Designing a nanobody against a bacterial molybdopterin synthase sulfur carrier subunit

The target was the bacterial molybdopterin synthase sulfur carrier subunit: MPIVVRVPTPLRRLTNGQGEISVDVEGPISLSELIERLEGMFPGVKERLLDENGEIRRFVNLYVNDEDVRFLQGVQTQLKPGDVLSIVPAIAGGL

The starting nanobody, numbered sequentially along its chain, was: EVQLVESGGGLVQAGGSLRLSCVASGIDISDDLLAWYRQPPGNERDWVATILGGTTKYADSVKGRFTVSRDNAKNTLYLQMNSLEPEDTATYYCWDFLEMIWGQGTLVTVSS

Computed backbone of the complex, before any changes:
């Protein structure tokens, strides 16, 4: 089973209009590694999710199976086949 | 080159109104997540309002007084500010989520 990445409308110009991306993995990978894979598939995605220090940008929230990764292990959060990453703009701003 | 340019700021009496404009060039903002932020003197930028498609959201401090809108034909984002208070004094910035760019800001001063 792949990891499914849900892409919000304002980012779909980077993913060729796709709202869901399937990423095939053989075993658990970190969120940071998954983002590197997404960057390889769709250049520019990493820059919208992580800052230059590798920290999650203040204007985006990342959810793994509906849990905010900031309450997990951040970019070190592990994902396995069948997990879902949701990329959600922080509409309220400001965090 | 992609740019956002804010205008419409100025000096206004408490209780007054202003409309800010943010004109985008180099991109089509029709489907973008756009926001207004403001930076009061000596403080950090605070979120004010967001628009994505037909959905809008507002900071509690401006709800009912401010309205964000977009004119896609003019590639322009607006902020209508009514019932202005001295605490609304700030430099106002527009922001585009996809391009991760800010405008240069427009100063709003509300006198009592």
């Amino acid at each position: 089973m792949p990891i499914v990445v849900r892409v919000p409308t304002p980012l779909r110009r980077l993913t060729n209009g796709q709202g869901e991306i399937s990423v095939d993995v053989e075993g658990p990978i970190s969120l940071s590694e998954l983002i590197e894979r997404l960057e390889g598939m769709f250049p520019g995605v990493k820059e919208r999710l992580l800052d230059e220090n590798g920290e999650i940008r203040r204007f985006v929230n990342l959810y793994v199976n509906d849990e905010d990764v900031r309450f997990l292990q951040g970019v070190q959060t592990q994902l396995k086949p069948g997990d879902v990453l949701s990329i959600v703009p922080a509409i309220a701003g400001g965090l | 080159e992609v740019q956002l340019v804010e205008s419409g700021g100025g000096l206004v009496q408490a209780g007054g109104s202003l409309r800010l404009s943010c004109v985008a060039s180099g991109i089509d903002i029709s489907d973008d997540l756009l926001a207004w932020y403001r930076q009061p003197p000596g403080n950090e930028r605070d979120w004010v309002a967001t628009i994505l498609g037909g959905t809008t959201k507002y900071a509690d401090s401006v709800k009912g007084r401010f309205t964000v809108s977009r004119d896609n034909a003019k590639n322009t984002l607006y902020l209508q500010m009514n019932s202005l208070e001295p605490e609304d004094t700030a430099t106002y910035y527009c922001w585009d989520f996809l391009e991760m760019i800010w405008g240069q800001g427009t100063l709003v001063t509300v006198s009592s």

All structures and binding outcomes here were computed predictions, with nothing measured in the lab.

The first candidate, Met100→Glu in the binder's CDR3, scored about level with the starting design. Methionine had rested against target Glu47, Arg48, Arg57 and Phe59, while glutamate kept only Arg57, now with a salt bridge. The charge pairing may just have offset the lost packing, and the start remained the running best.

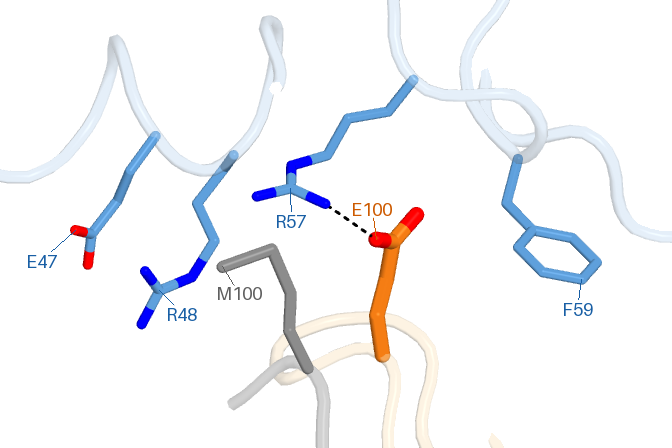
Met100→Glu beside target Glu47, Arg48, Arg57 and Phe59, with the old side chain gray, the new one orange and the target's residues blue. Here and below, any dashes link polar atoms that lie close in one sampled model; only those that persist from model to model count as bonds in the text.

Leu33→Ile, in CDR1, scored below the running best. Leucine had touched target Pro10, Pro89 and Ile91, but isoleucine missed Ile91. Branching closer to the backbone probably suited this nonpolar patch less well, and leucine stayed.

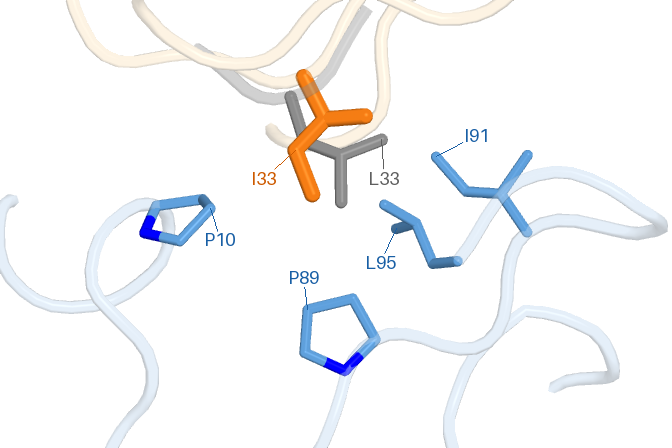
Leu33→Ile with target Pro10, Pro89, Ile91 and Leu95.

With Thr50→Trp in CDR2, the candidate scored above the running best and replaced it. Threonine had reached only target Ile91, through packing and a hydrogen bond to its backbone. Tryptophan lay against Ile91, Gly94 and Leu95 and hydrogen-bonded to the backbone of Ala92 and Gly94. The target's glycine-rich tail leaves its backbone exposed, which plausibly suited a broad ring with its own hydrogen-bond donor.

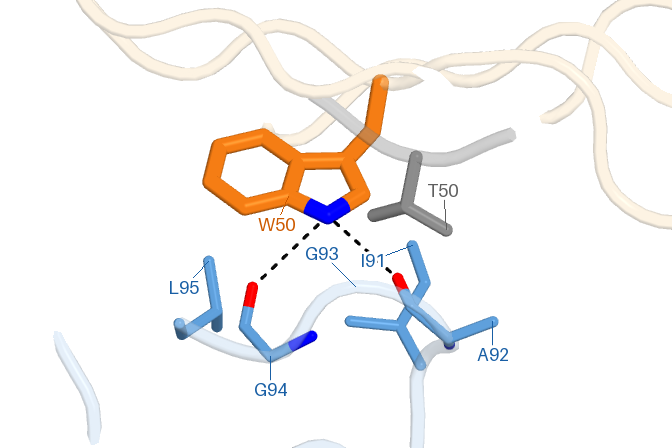
Thr50→Trp with target Ile91, Ala92, Gly93, Gly94 and Leu95.

The CDR3 swap Phe97→Leu scored far below the new running best. The ring had sat among target Pro10, Leu11, Phe59, Val60 and Pro89, and leucine retained only Pro10 and Phe59. The binder's Glu99 also lost its salt bridge to target Arg48. Leucine was apparently too small to fill this hydrophobic site.

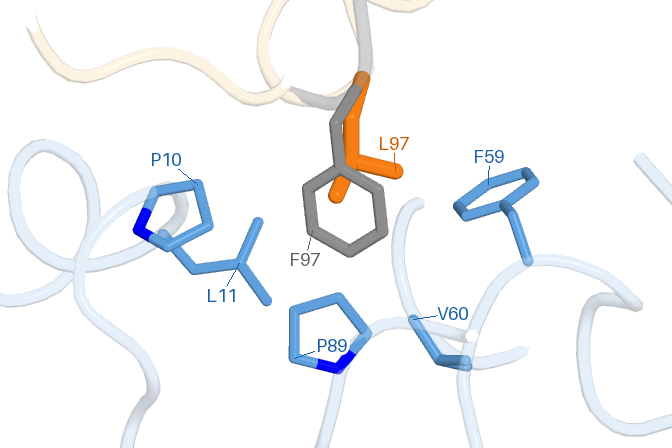
Phe97→Leu with target Pro10, Leu11, Phe59, Val60 and Pro89.

Phe97→Glu also landed far below the running best. No reliable bound arrangement emerged, so its contacts could not be read. A likely cause was the cost of placing a charge among the nonpolar side chains that had surrounded the ring.

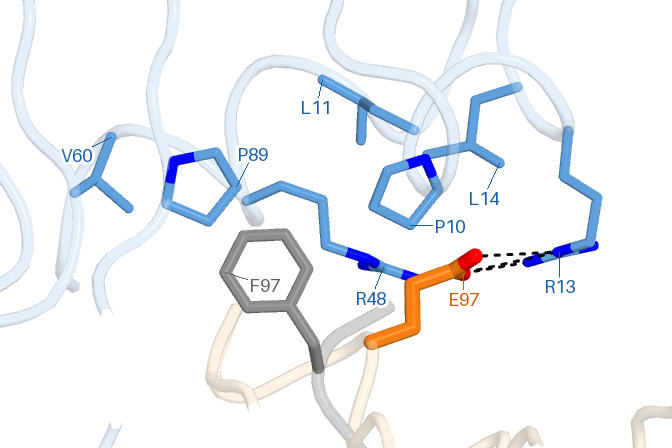
Phe97→Glu with target Pro10, Leu11, Arg13, Leu14, Arg48, Val60 and Pro89.

Next door, Leu98→Val scored below the running best. Leucine had packed against target Leu11, Arg13 and Leu14, with its own backbone hydrogen-bonded to Arg48. Valine kept that bond and picked up Pro10 but fell short of Leu14, suggesting that reach along this helical stretch mattered.

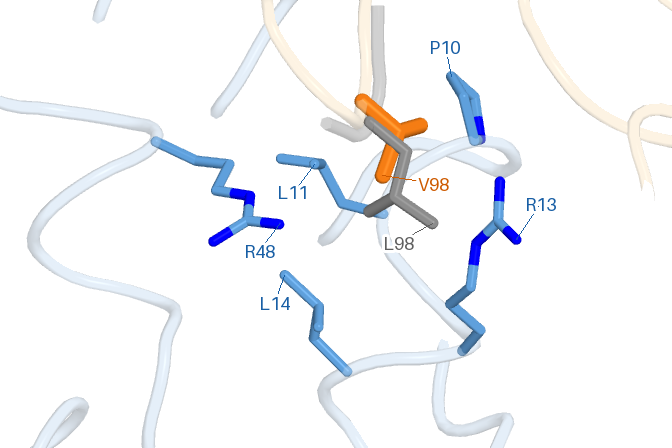
Leu98→Val with target Pro10, Leu11, Arg13, Leu14 and Arg48.

The candidate carrying Phe97→Met scored far below the running best. Methionine held on to target Pro10, Leu11 and Phe59 but not Val60 or Pro89, and the binder's Leu33 came away from target Ile91 and Leu95. A flexible hydrophobic chain seemed a poor substitute for a flat, rigid ring, so phenylalanine was kept.

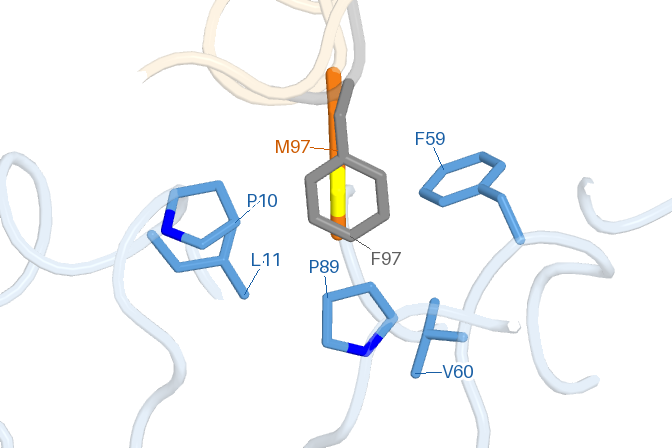
Phe97→Met with target Pro10, Leu11, Phe59, Val60 and Pro89.

Back in CDR1, Leu33→Phe came in far below the running best. The ring touched the same target residues that leucine did in this design, namely Pro10, Pro89, Ile91 and Leu95, while the binder's Trp50 lost its packing on target Gly94. Crowding was possible, but the contacts did not explain so large a drop.

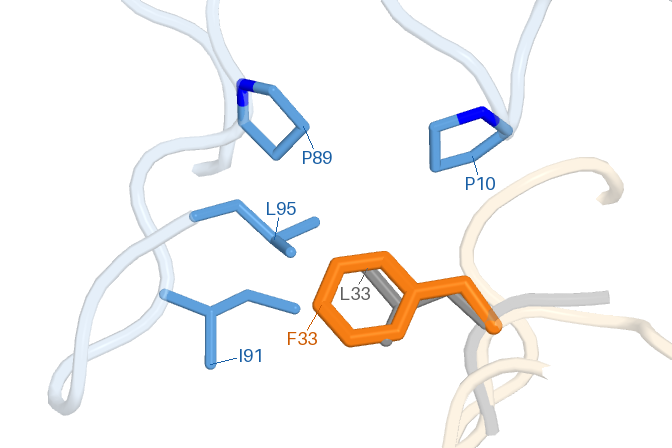
Leu33→Phe with target Pro10, Pro89, Ile91 and Leu95.

Met100→Gln scored above the running best and was carried forward alongside Trp50. Methionine had by then been touching target Arg48 and Arg57. Glutamine kept the Arg57 contact and hydrogen-bonded to the backbone of Arg48. Its amide can donate a hydrogen bond, which glutamate's carboxylate cannot, and that may explain their different results. The gain came even though the binder's Asp32 lost its salt bridge to target Arg13 and its Phe97 slipped off target Phe59.

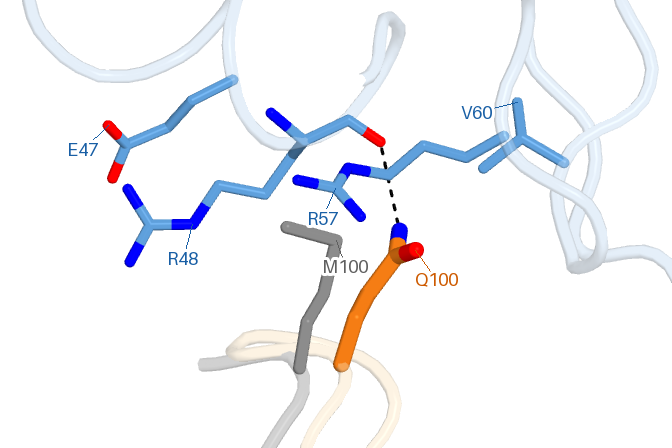
Met100→Gln with target Glu47, Arg48, Arg57 and Val60.

Ser30→Gly, in CDR1, scored below that running best. Serine had only grazed target Arg13, and glycine made no consistent contact. The salt bridge from binder Asp32 returned, but binder Gln100 lost its hydrogen bond. Glycine may have loosened the loop, since the direct contact seemed too slight to account for the result.

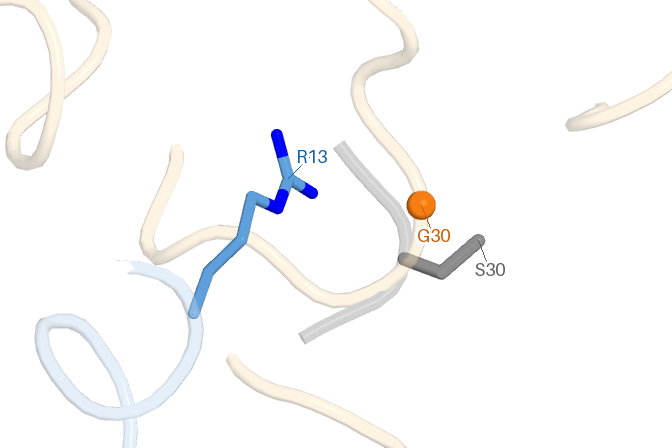
Ser30→Gly near target Arg13.

The CDR2 swap Lys57→Ala scored about even with the running best, which stayed in place. Lysine had touched target Gly93 and hydrogen-bonded to its backbone, whereas alanine only touched it. That bond appeared dispensable, although contacts gained and lost elsewhere could have masked its value.

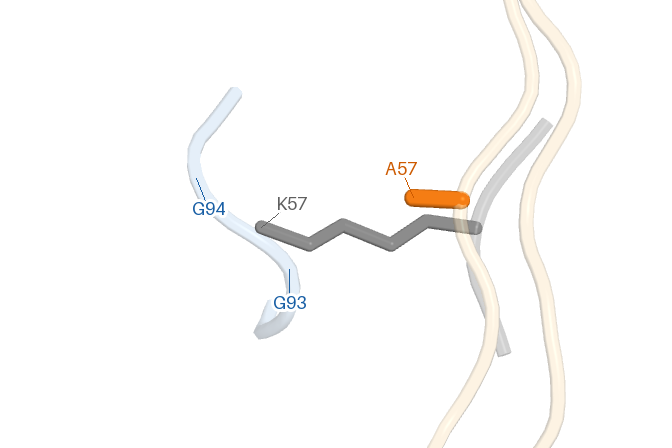
Lys57→Ala with target Gly93 and Gly94.

Leu98→Thr finished below the running best. The backbone bond to target Arg48 survived, and threonine added a hydrogen bond to the backbone of Pro10, but the packing on Leu11, Arg13 and Leu14 disappeared. As with valine, a short side chain seemed to leave too much of that surface uncovered.

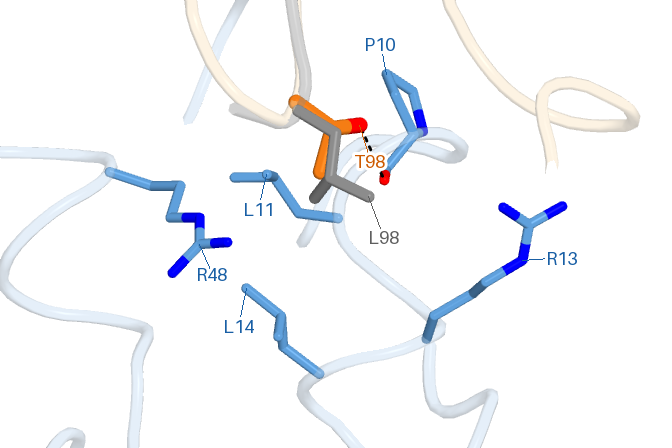
Leu98→Thr with target Pro10, Leu11, Arg13, Leu14 and Arg48.

Reversing a CDR1 charge with Asp28→Arg gave a candidate that scored below the running best. Both residues hydrogen-bonded to target Arg13 through their own backbone, so the direct contact offered no explanation. Bringing a positive charge near that arginine may have been unfavorable.

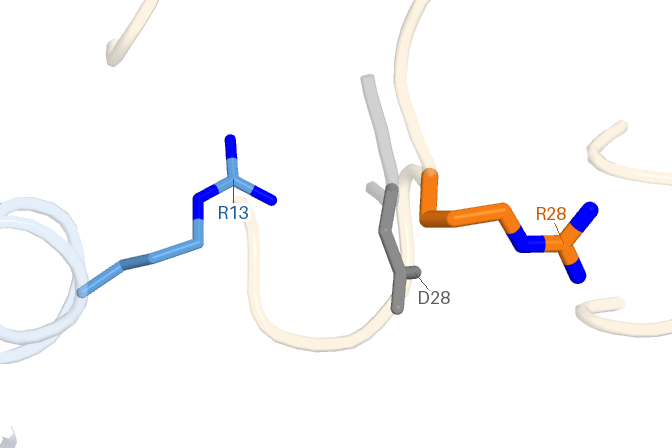
Asp28→Arg near target Arg13.

Leu98→Phe scored above the running best and took its place. Phenylalanine preserved leucine's packing on target Leu11, Arg13 and Leu14 and the backbone bond to Arg48, and it also packed against Arg48. An aromatic ring can lie against both leucines and the long side chains of arginines. Together with the valine and threonine results, this suggested that the site rewarded a large nonpolar surface.

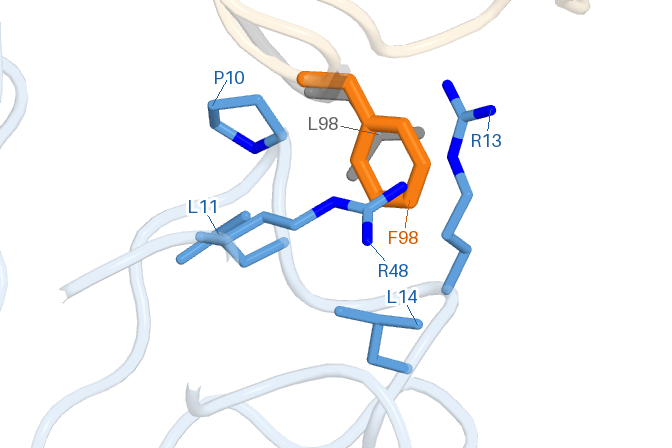
Leu98→Phe with target Pro10, Leu11, Arg13, Leu14 and Arg48.

Lengthening a CDR1 acid with Asp32→Glu put the candidate far below the running best. Aspartate had only brushed target Pro10 and Arg13. Glutamate formed a salt bridge with Arg13, but the backbone of binder Asp28 lost its hydrogen bond to that same residue. The new pairing may have pulled the arginine or the loop out of position, though that alone hardly explained the size of the loss.

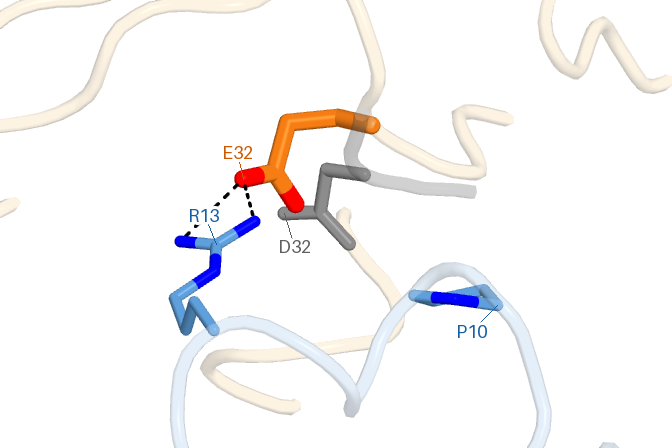
Asp32→Glu with target Pro10 and Arg13.

Trp95→Met, at the base of CDR3, scored far below the running best. Tryptophan had spanned target Phe59 and Ile91, and with methionine the complex could not be modelled with confidence. The large ring may have both covered those residues and braced the binder's loop.

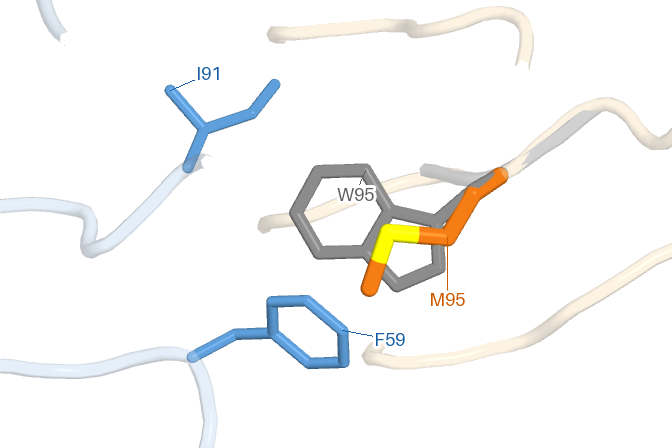
Trp95→Met, laid onto the earlier design's pose, with target Phe59 and Ile91.

The best design overall combined Thr50→Trp, Met100→Gln and Leu98→Phe. It scored far above the start in predicted binding, and its interface was modelled with confidence. Its sequence was: EVQLVESGGGLVQAGGSLRLSCVASGIDISDDLLAWYRQPPGNERDWVAWILGGTTKYADSVKGRFTVSRDNAKNTLYLQMNSLEPEDTATYYCWDFFEQIWGQGTLVTVSS

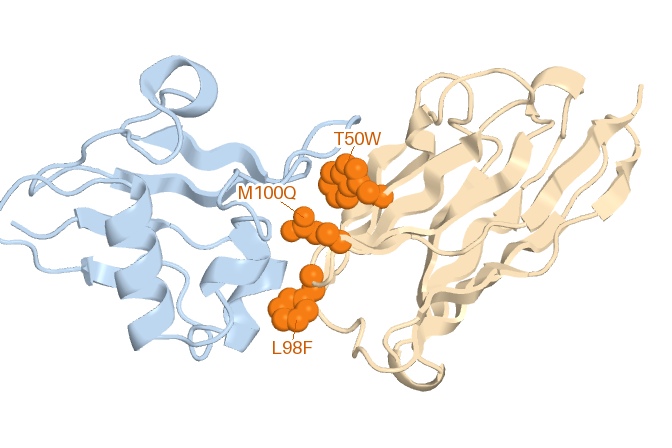
The whole final complex, with the target pale blue, the binder pale orange and the side chains that differ from the start as orange spheres.

For this target, the predictions favored an interface carried by large aromatic side chains. On the binder, Phe97 filled the site formed by target Pro10, Leu11, Val60 and Pro89, and Phe98 covered target Leu11, Arg13, Leu14 and Arg48. Binder Trp95 lay across target Phe59 and Ile91, while binder Trp50 held the tail at target Ile91, Gly94 and Leu95. Bulk was not welcome everywhere, since binder position 33 did better with leucine than with isoleucine or phenylalanine.

At the polar edge, the predictions favored a neutral amide at binder position 100, able to bond to the backbone of target Arg48. They also favored keeping the binder's Asp28, Ser30 and Asp32 near target Arg13, whereas its position 57 tolerated alanine. They argued against smaller or charged residues at binder position 97, short ones at 98 and methionine at 95. They also gave no reason to chase salt bridges, since neither glutamate that formed one with a target arginine improved predicted binding.